# Swapping side chains in a minibinder against a RES domain-containing protein

The target, a RES domain-containing protein: MFVYRISLARWAGALSGSGRPGRWNSAGQYVVYTASSRALSCLEYLVHVGGERAFMRYKLTQIEIPDKCSRQIILPASLPENWHRVQNYHLCQPVGDRWADGLESLILMVPSAIISDEFNIIINPAHPQFSQVKISEIKDFTFDQRL

The starting binder: MELKLRKKFFKEIRKVQRKYGKDKKKYEKEMEKLIKKYIPKFSKSYKTEEAFNNFYEDVMEDIAWNEGLNGLAKVTQKVFKKIAKKYLEEYRKR

A model of the two together, with the target as the first chain:
């Protein structure tokens, strides 16, 4: 399967987590967030970084994960109704932390808080199968000026 | 050395956010004072435009991700961009 990540150009060649807390991880978990499509990766990035992008240099990375690699899927129905709210990371973080700490699978497929019928894909670089993850393409990326 | 200066800078940013975060106009003024204090110190450490631009990118992204989508991150980024732009322009004259 292919997954997609927008990042600062300087970091695009390394699939490493920042250790920043996210919806699905507590601070100090070094997991990699990706999206199921290029369009979703763009939308996910825009909601975090906002409109002050002057002098920023980005790349869009396509990542290949072999279909035989292990995965877990979190369905929206298994989550509290309000899990998608910005203030409610605490509802999702334990799920991701347990998955990451337990090395339960290479990837965790989670619903997008923006487009709930679509998935984001979280990769655990500490998982034994991470060596099978390959960067297939890196391209310069510029947000449309109207965004 | 640069890591210690970055840590202190972000620690001071968080202090200003806690103290003035409910008043965006006062927050902007205090953040402007803080950034004007620190940018010259960082500029002395970075000898090339590329090195300073890398620093600029790191700070802009850290502000965005630490503050989420609230109005505070946009204000902080706006002030940082305004002040840092002057230093980027100075490197181009070298």
């Amino acid at each position: 399967m292919f997954v997609y990540r927008i990042s600062l150009a300087r970091w695009a060649g390394a699939l490493s987590g920042s250790g920043r807390p996210g919806r699905w991880n507590s601070a100090g978990q070094y997991v990699v967030y990706t999206a199921s499509s290029r369009a979703l990766s763009c939308l996910e990035y825009l909601v975090h970084v906002g409109g002050e992008r002057a002098f920023m240099r980005y790349k869009l990375t396509q990542i290949e994960i072999p279909d035989k690699c292990s995965r877990q899927i979190i369905l929206p129905a298994s989550l509290p109704e309000n899990w998608h709210r910005v203030q409610n990371y605490h509802l999702c973080q334990p799920v991701g932390d347990r998955w990451a700490d337990g090395l339960e699978s290479l990837i965790l497929m989670v619903p997008s808080a923006i487009i709930s019928d679509e998935f984001n894909i979280i990769i655990n670089p500490a998982h034994p199968q991470f060596s099978q993850v390959k960067i297939s393409e890196i391209k310069d990326f510029t947000f449309d000026q109207r965004l | 050395m640069e890591l210690k200066l970055r840590k202190k800078f972000f620690k001071e940013i968080r202090k200003v956010q806690r103290k003035y975060g409910k008043d965006k106009k006062k927050y902007e003024k205090e953040m402007e004072k803080l950034i004007k204090k620190y940018i010259p110190k960082f500029s002395k450490s970075y000898k090339t435009e590329e090195a300073f631009n890398n620093f600029y990118e790191d700070v802009m992204e850290d502000i965005a991700w630490n503050e989420g989508l609230n109005g505070l991150a946009k204000v902080t980024q706006k002030v940082f961009k305004k002040i840092a732009k002057k230093y980027l322009e100075e490197y181009r004259k070298r």

Every structure and change in binding described here was predicted by computer, and none was measured.

## N54->I and Y56->W

Binder N54 hydrogen-bonded to target R10 and R57, while binder Y56 bonded to the backbone of target A54 and lay against F55 and M56. Computed against the starting template, N54->I with Y56->W was strongly negative for binding.

No reliable pose emerged. Lost hydrogen bonds or tryptophan's bulk could have been responsible.

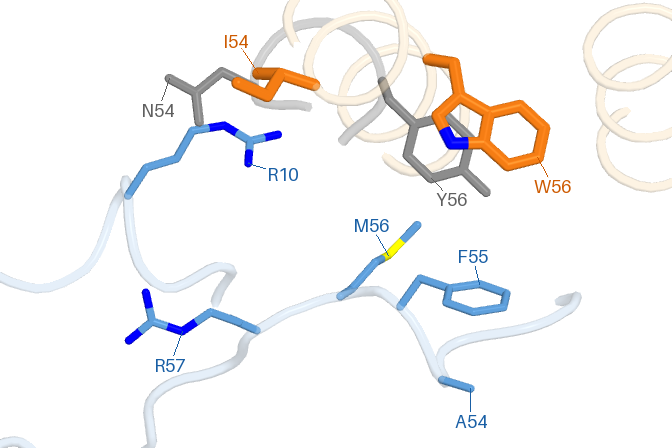
N54->I and Y56->W, with old side chains gray, new ones orange, and target R10, A54, F55, M56 and R57 blue. Here and below, any dashes link polar atoms that lie close in one sampled model; the description keeps to bonds found in a majority of the models.

## N53->Q and K81->Y

Binder N53 grazed target F55 and R57, and binder K81 formed a salt bridge with target E52. With N53->Q and K81->Y, predicted binding went up, and this variant became the template.

The longer glutamine hydrogen-bonded to the backbone of target F55 and leaned on R57, while the tyrosine covered target E52, A54 and F55. Either swap may have supplied the gain.

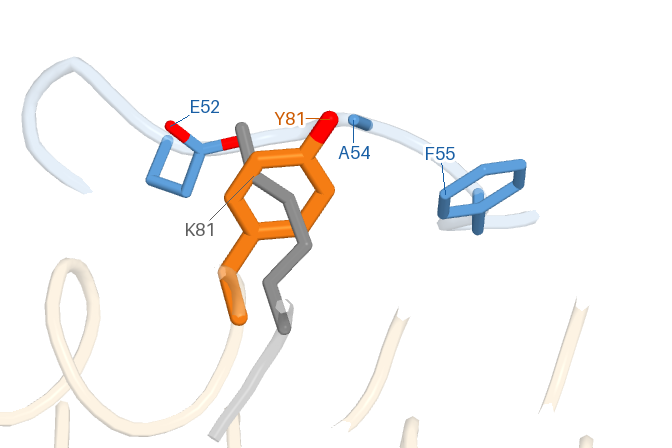
K81->Y beside target E52, A54 and F55.

## E57->G and E67->R

Binder E57 touched target L8 and M56 and held R57 by a salt bridge and a backbone hydrogen bond. Binder E67 rested on target P21. The model's verdict on E57->G with E67->R was reduced binding, so the template stayed.

Glycine made little contact, the arginine met target Y89, and binder N54 lost hydrogen bonds to target R10 and R57. Removing an acid beside those arginines was the likelier cause.

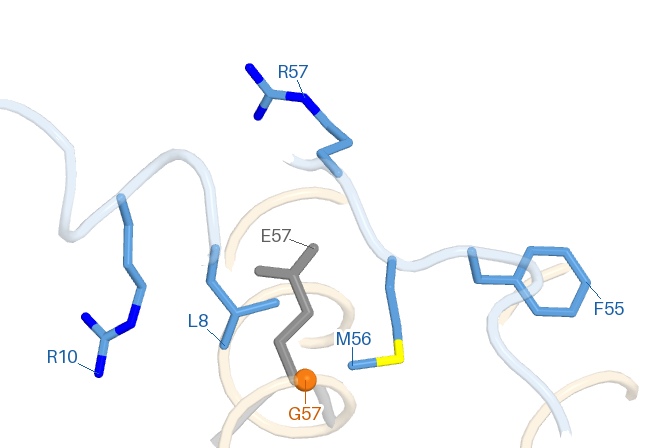
E57->G beside target L8, R10, M56 and R57.

## E50->M, E61->R, K74->T and R92->D

Binder E50 paired with target R57, and binder E61 touched target L8 and hydrogen-bonded to Y45. The binder's K74 and R92 met target G50 and F55, respectively. Per the model, binding after these swaps fell far below the template's.

The variant had no dependable pose. Removing one acid and reversing another's charge probably suited this arginine-rich surface poorly.

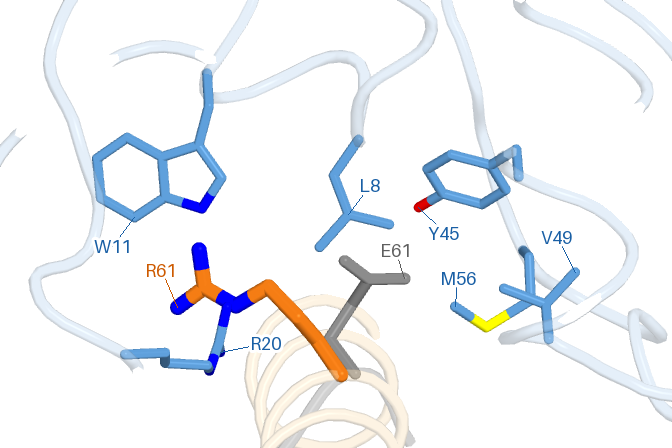
E61->R, laid onto the template's pose, near target L8, W11, R20 and Y45.

## Q53->I, Y56->F, Y81->G and L88->K

The binder's Q53 and Y56 hydrogen-bonded to the target backbone, and its Y81 and L88 both touched target F55. Predicted binding after these swaps: about unchanged, leaving the template in place.

Those hydrogen bonds and the tyrosine packing at binder position 81 disappeared, but binder A64 gained contact with target H48, and binder K74 with target L46 and V47. Either the gains compensated or the lost contacts mattered little.

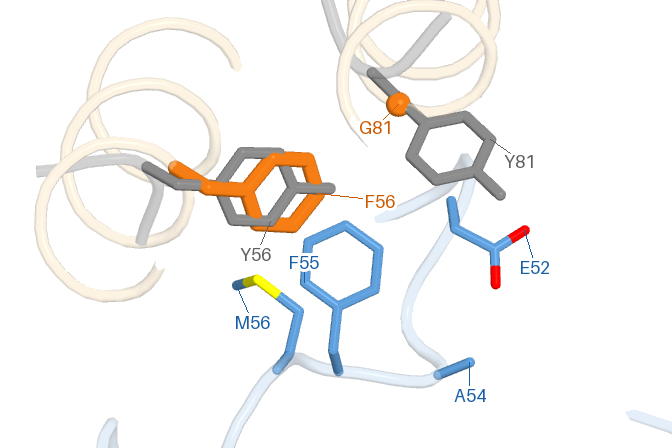
Y56->F and Y81->G beside target E52, A54, F55 and M56.

## W65->F, G68->P, K74->R and L88->F

Binder W65 lay against target R20 and H48. The binder's K74 and L88 met target G50 and F55, respectively, and its G68 had no steady partner. Computed against the template, these swaps were positive for binding, and all were carried forward.

Binder F65 settled against target Y45 and H48, and binder E61 gained a salt bridge to target R20. Binder R74 hydrogen-bonded to the backbone of target V47, while the proline brushed target V86 and binder F88 stayed on target F55. The added polar contacts may have helped, but no single swap could be credited.

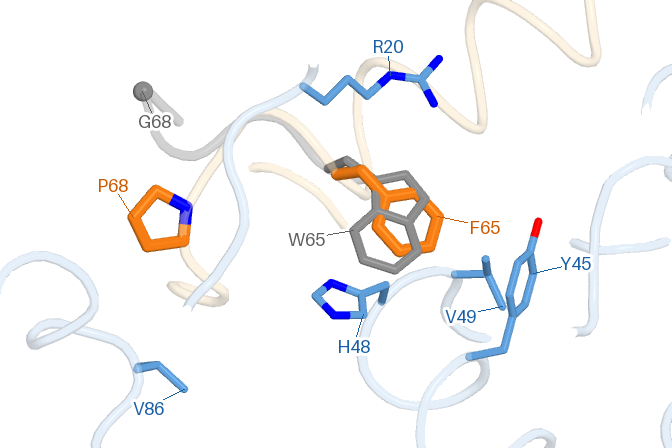
W65->F and G68->P with target R20, Y45, H48 and V86.

## I39->L and F65->W

Binder I39 had no steady target contact, whereas binder F65 touched target Y45 and H48. With I39->L and F65->W, predicted binding stayed roughly put, and the template was kept.

Tryptophan returned to target R20 and H48, and binder E61 lost its salt bridge. Either ring seemed acceptable, suggesting that W65->F alone did not explain the previous gain.

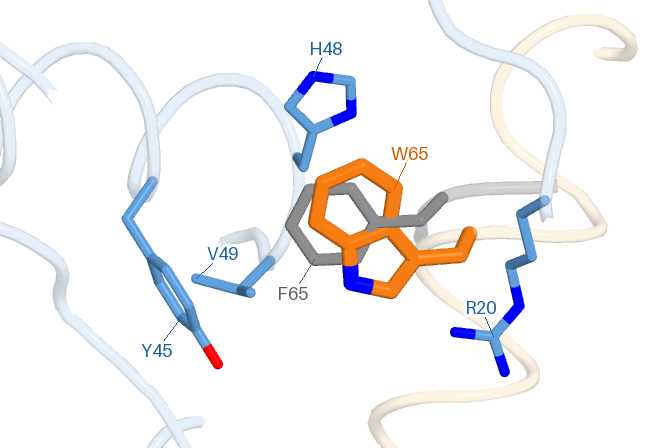
F65->W beside target R20, Y45, H48 and V49.

## E50->L, E57->L, F65->A and L69->I

Binder E50 and E57 formed salt bridges with target R57, the latter also with target R10. Binder F65 touched target Y45 and H48, and binder L69 met target V86. The computed verdict on these swaps was greatly reduced binding.

No trustworthy pose remained. Leucines cannot pair with arginine's charge and alanine cannot fill a ring's space, so both kinds of loss may have counted.

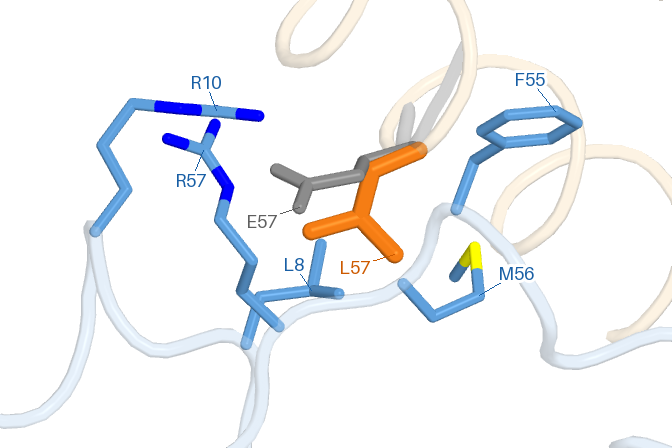
E57->L, laid onto the template's pose, near target L8, R10, M56 and R57.

## R74->K, Q77->M, Y81->G and F88->L

Binder R74 hydrogen-bonded to the backbone of target V47, binder Q77 skimmed target H48 through G50, and binder Y81 and F88 touched target F55. Per the model, binding after these swaps moved downward from the template's.

Methionine found target V49 and leucine kept target F55, but lysine lost the hydrogen bond and glycine gave up the ring's packing. Since an earlier variant had tolerated Y81->G, the combined losses along the binder's fourth helix probably mattered.

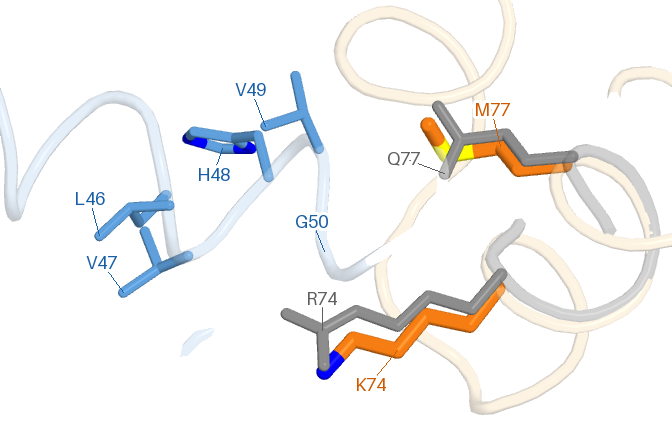
R74->K and Q77->M beside target L46 through G50.

## N54->W, E57->I, M60->Y and R74->G

Binder N54 and E57 held target R10 and R57, binder M60 touched target M56, and binder R74 engaged target V47 and G50. Expected binding after these swaps: sharply reduced.

The binder could not be placed with confidence. Bulky, largely nonpolar replacements plausibly disrupted the polar network around the target's arginines.

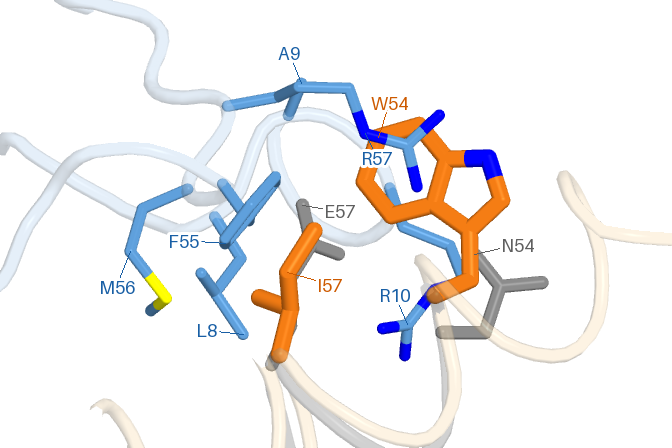
E57->I and N54->W, laid onto the template's pose, near target L8, R10 and R57.

## E57->R and R74->K

Binder E57 bridged target R10 and R57, while binder R74 bonded to the backbone of target V47. Computed against the template, E57->R with R74->K was strongly negative for binding.

No credible pose resulted. Earlier designs had docked with lysine at binder position 74, so the likelier culprit was a positive charge placed beside the target's arginines.

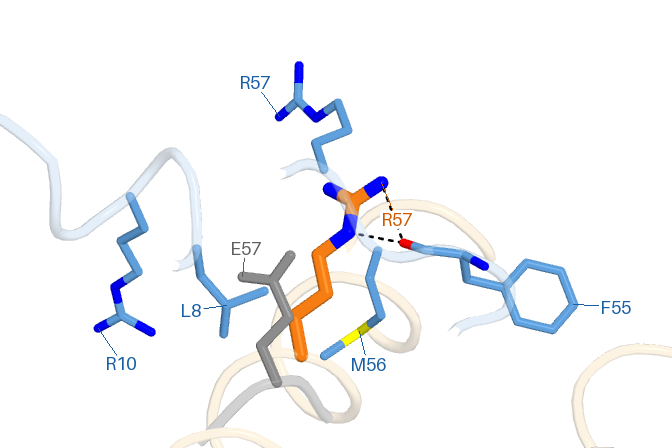
E57->R with target L8, R10, M56 and R57.

## D58->S and L69->F

Binder D58 formed a salt bridge with target R10, and binder L69 rested on target V86. With D58->S and L69->F, modelled binding went down.

Phenylalanine added contact with target V47, but serine scarcely reached target R10, and binder N54 and E61 lost hydrogen bonds. The extra packing apparently could not repay the polar losses.

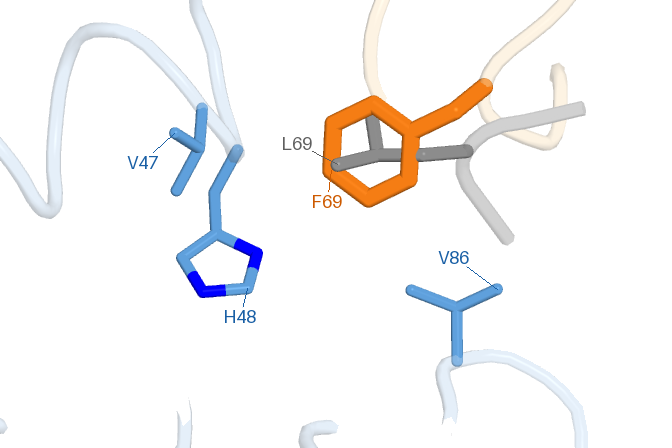
L69->F beside target V47, H48 and V86.

## S45->A and V59->A

Neither S45 nor V59 of the binder touched the target steadily. The model's verdict on S45->A with V59->A was improved binding, making this variant the template.

The alanines made no steady contact either. Elsewhere, binder D58 hydrogen-bonded to target W11, binder F65 reached target V49, and binder R74 bonded to the backbone of target L46. Alanine favors helices and may have steadied the fold, though direct contacts did not explain the gain.

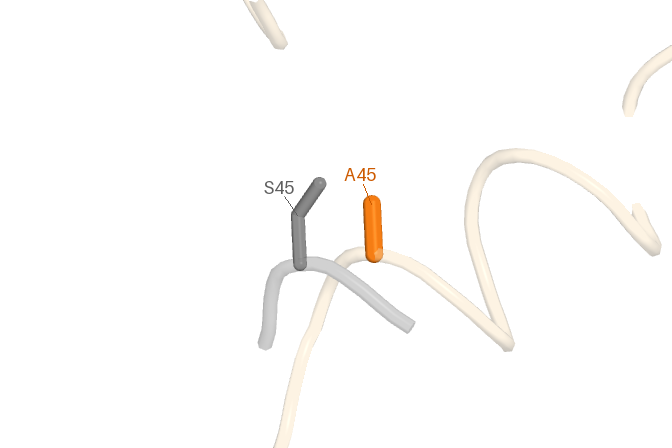
S45->A, with no target residue near enough to draw.

## A64->L and F88->V

Binder A64 sat against target H48 and V49, and binder F88 against target F55. Per the model, binding after A64->L and F88->V moved steeply downward from the template's.

Leucine retained only target V49 and valine still touched target F55, while binder F65 lost target Y45 and V49. The leucine may have crowded a tight spot, although losing the ring at binder position 88 could also have hurt.

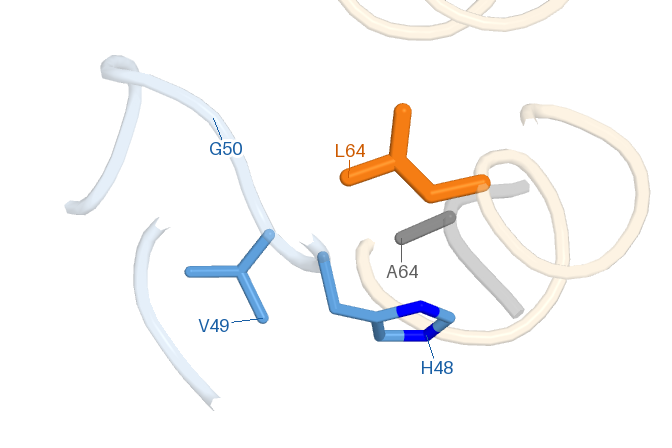
A64->L beside target H48, V49 and G50.

## E57->R and E61->N

Binder E57 paired with target R10 and R57, and binder E61 engaged target L8, R20 and Y45. Predicted binding after E57->R and E61->N: greatly reduced.

No convincing pose was found. As before, charge repulsion was a likely cause, perhaps worsened by losing another acid.

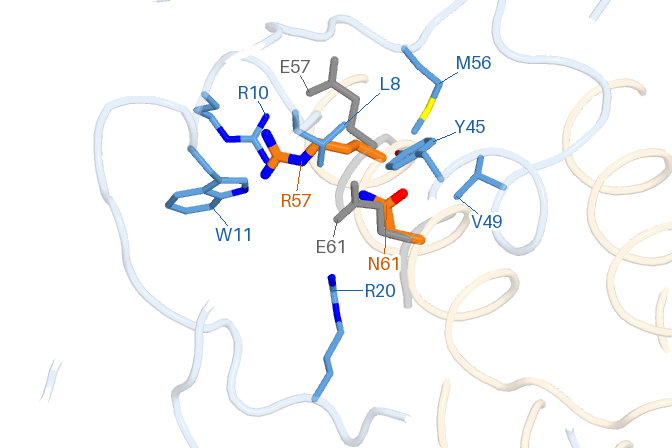
E57->R and E61->N, laid onto the template's pose, near target R10, R20, Y45 and R57.

## Y81->F and K85->R

Binder Y81 covered target E52, A54 and F55, and binder K85 also touched target F55. Computed against the template, Y81->F with K85->R was essentially flat for binding, and neither swap was kept.

Both replacements preserved those contacts, suggesting that the tyrosine's hydroxyl contributed little.

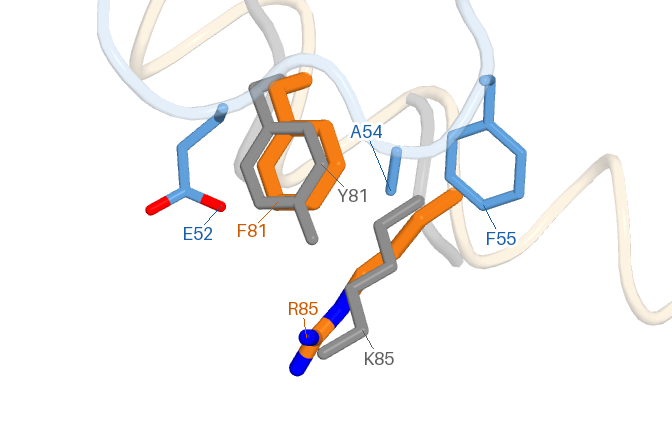
Y81->F and K85->R beside target E52, A54 and F55.

## What the predictions favored

The best design carried S45->A, N53->Q, V59->A, W65->F, G68->P, K74->R, K81->Y and L88->F. Its interface was confidently modelled, and its predicted binding far exceeded the starting design's.

Its sequence: MELKLRKKFFKEIRKVQRKYGKDKKKYEKEMEKLIKKYIPKFSKAYKTEEAFQNFYEDAMEDIAFNEPLNGLARVTQKVFYKIAKKYFEEYRKR

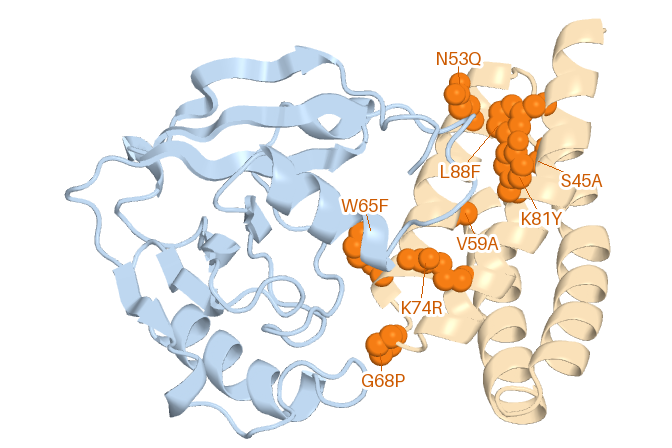
The final complex, with the target pale blue, the binder pale orange and changed side chains as orange spheres.

Above all, the predictions favored an acidic, polar face on the binder's third helix, where E50, N54, E57, D58, E61 and D62 met target R10, R20 and R57. Every variant replacing binder N54, E57, D58 or E61 fared worse, though always alongside other swaps.

Beside that face, they favored a small residue at binder position 64 and an aromatic ring at 65, both against target H48. Arginine at binder position 74 suited the backbone of target L46 and V47. Binder Q53 and rings at 56, 81 and 88 gathered around target F55, a patch that tolerated more variation. Away from the interface, the alanine pair at binder positions 45 and 59 was preferred.

The predictions argued against positive or nonpolar replacements for the binder's central acids, especially E57, and more tentatively against added bulk at binder positions 54 and 64.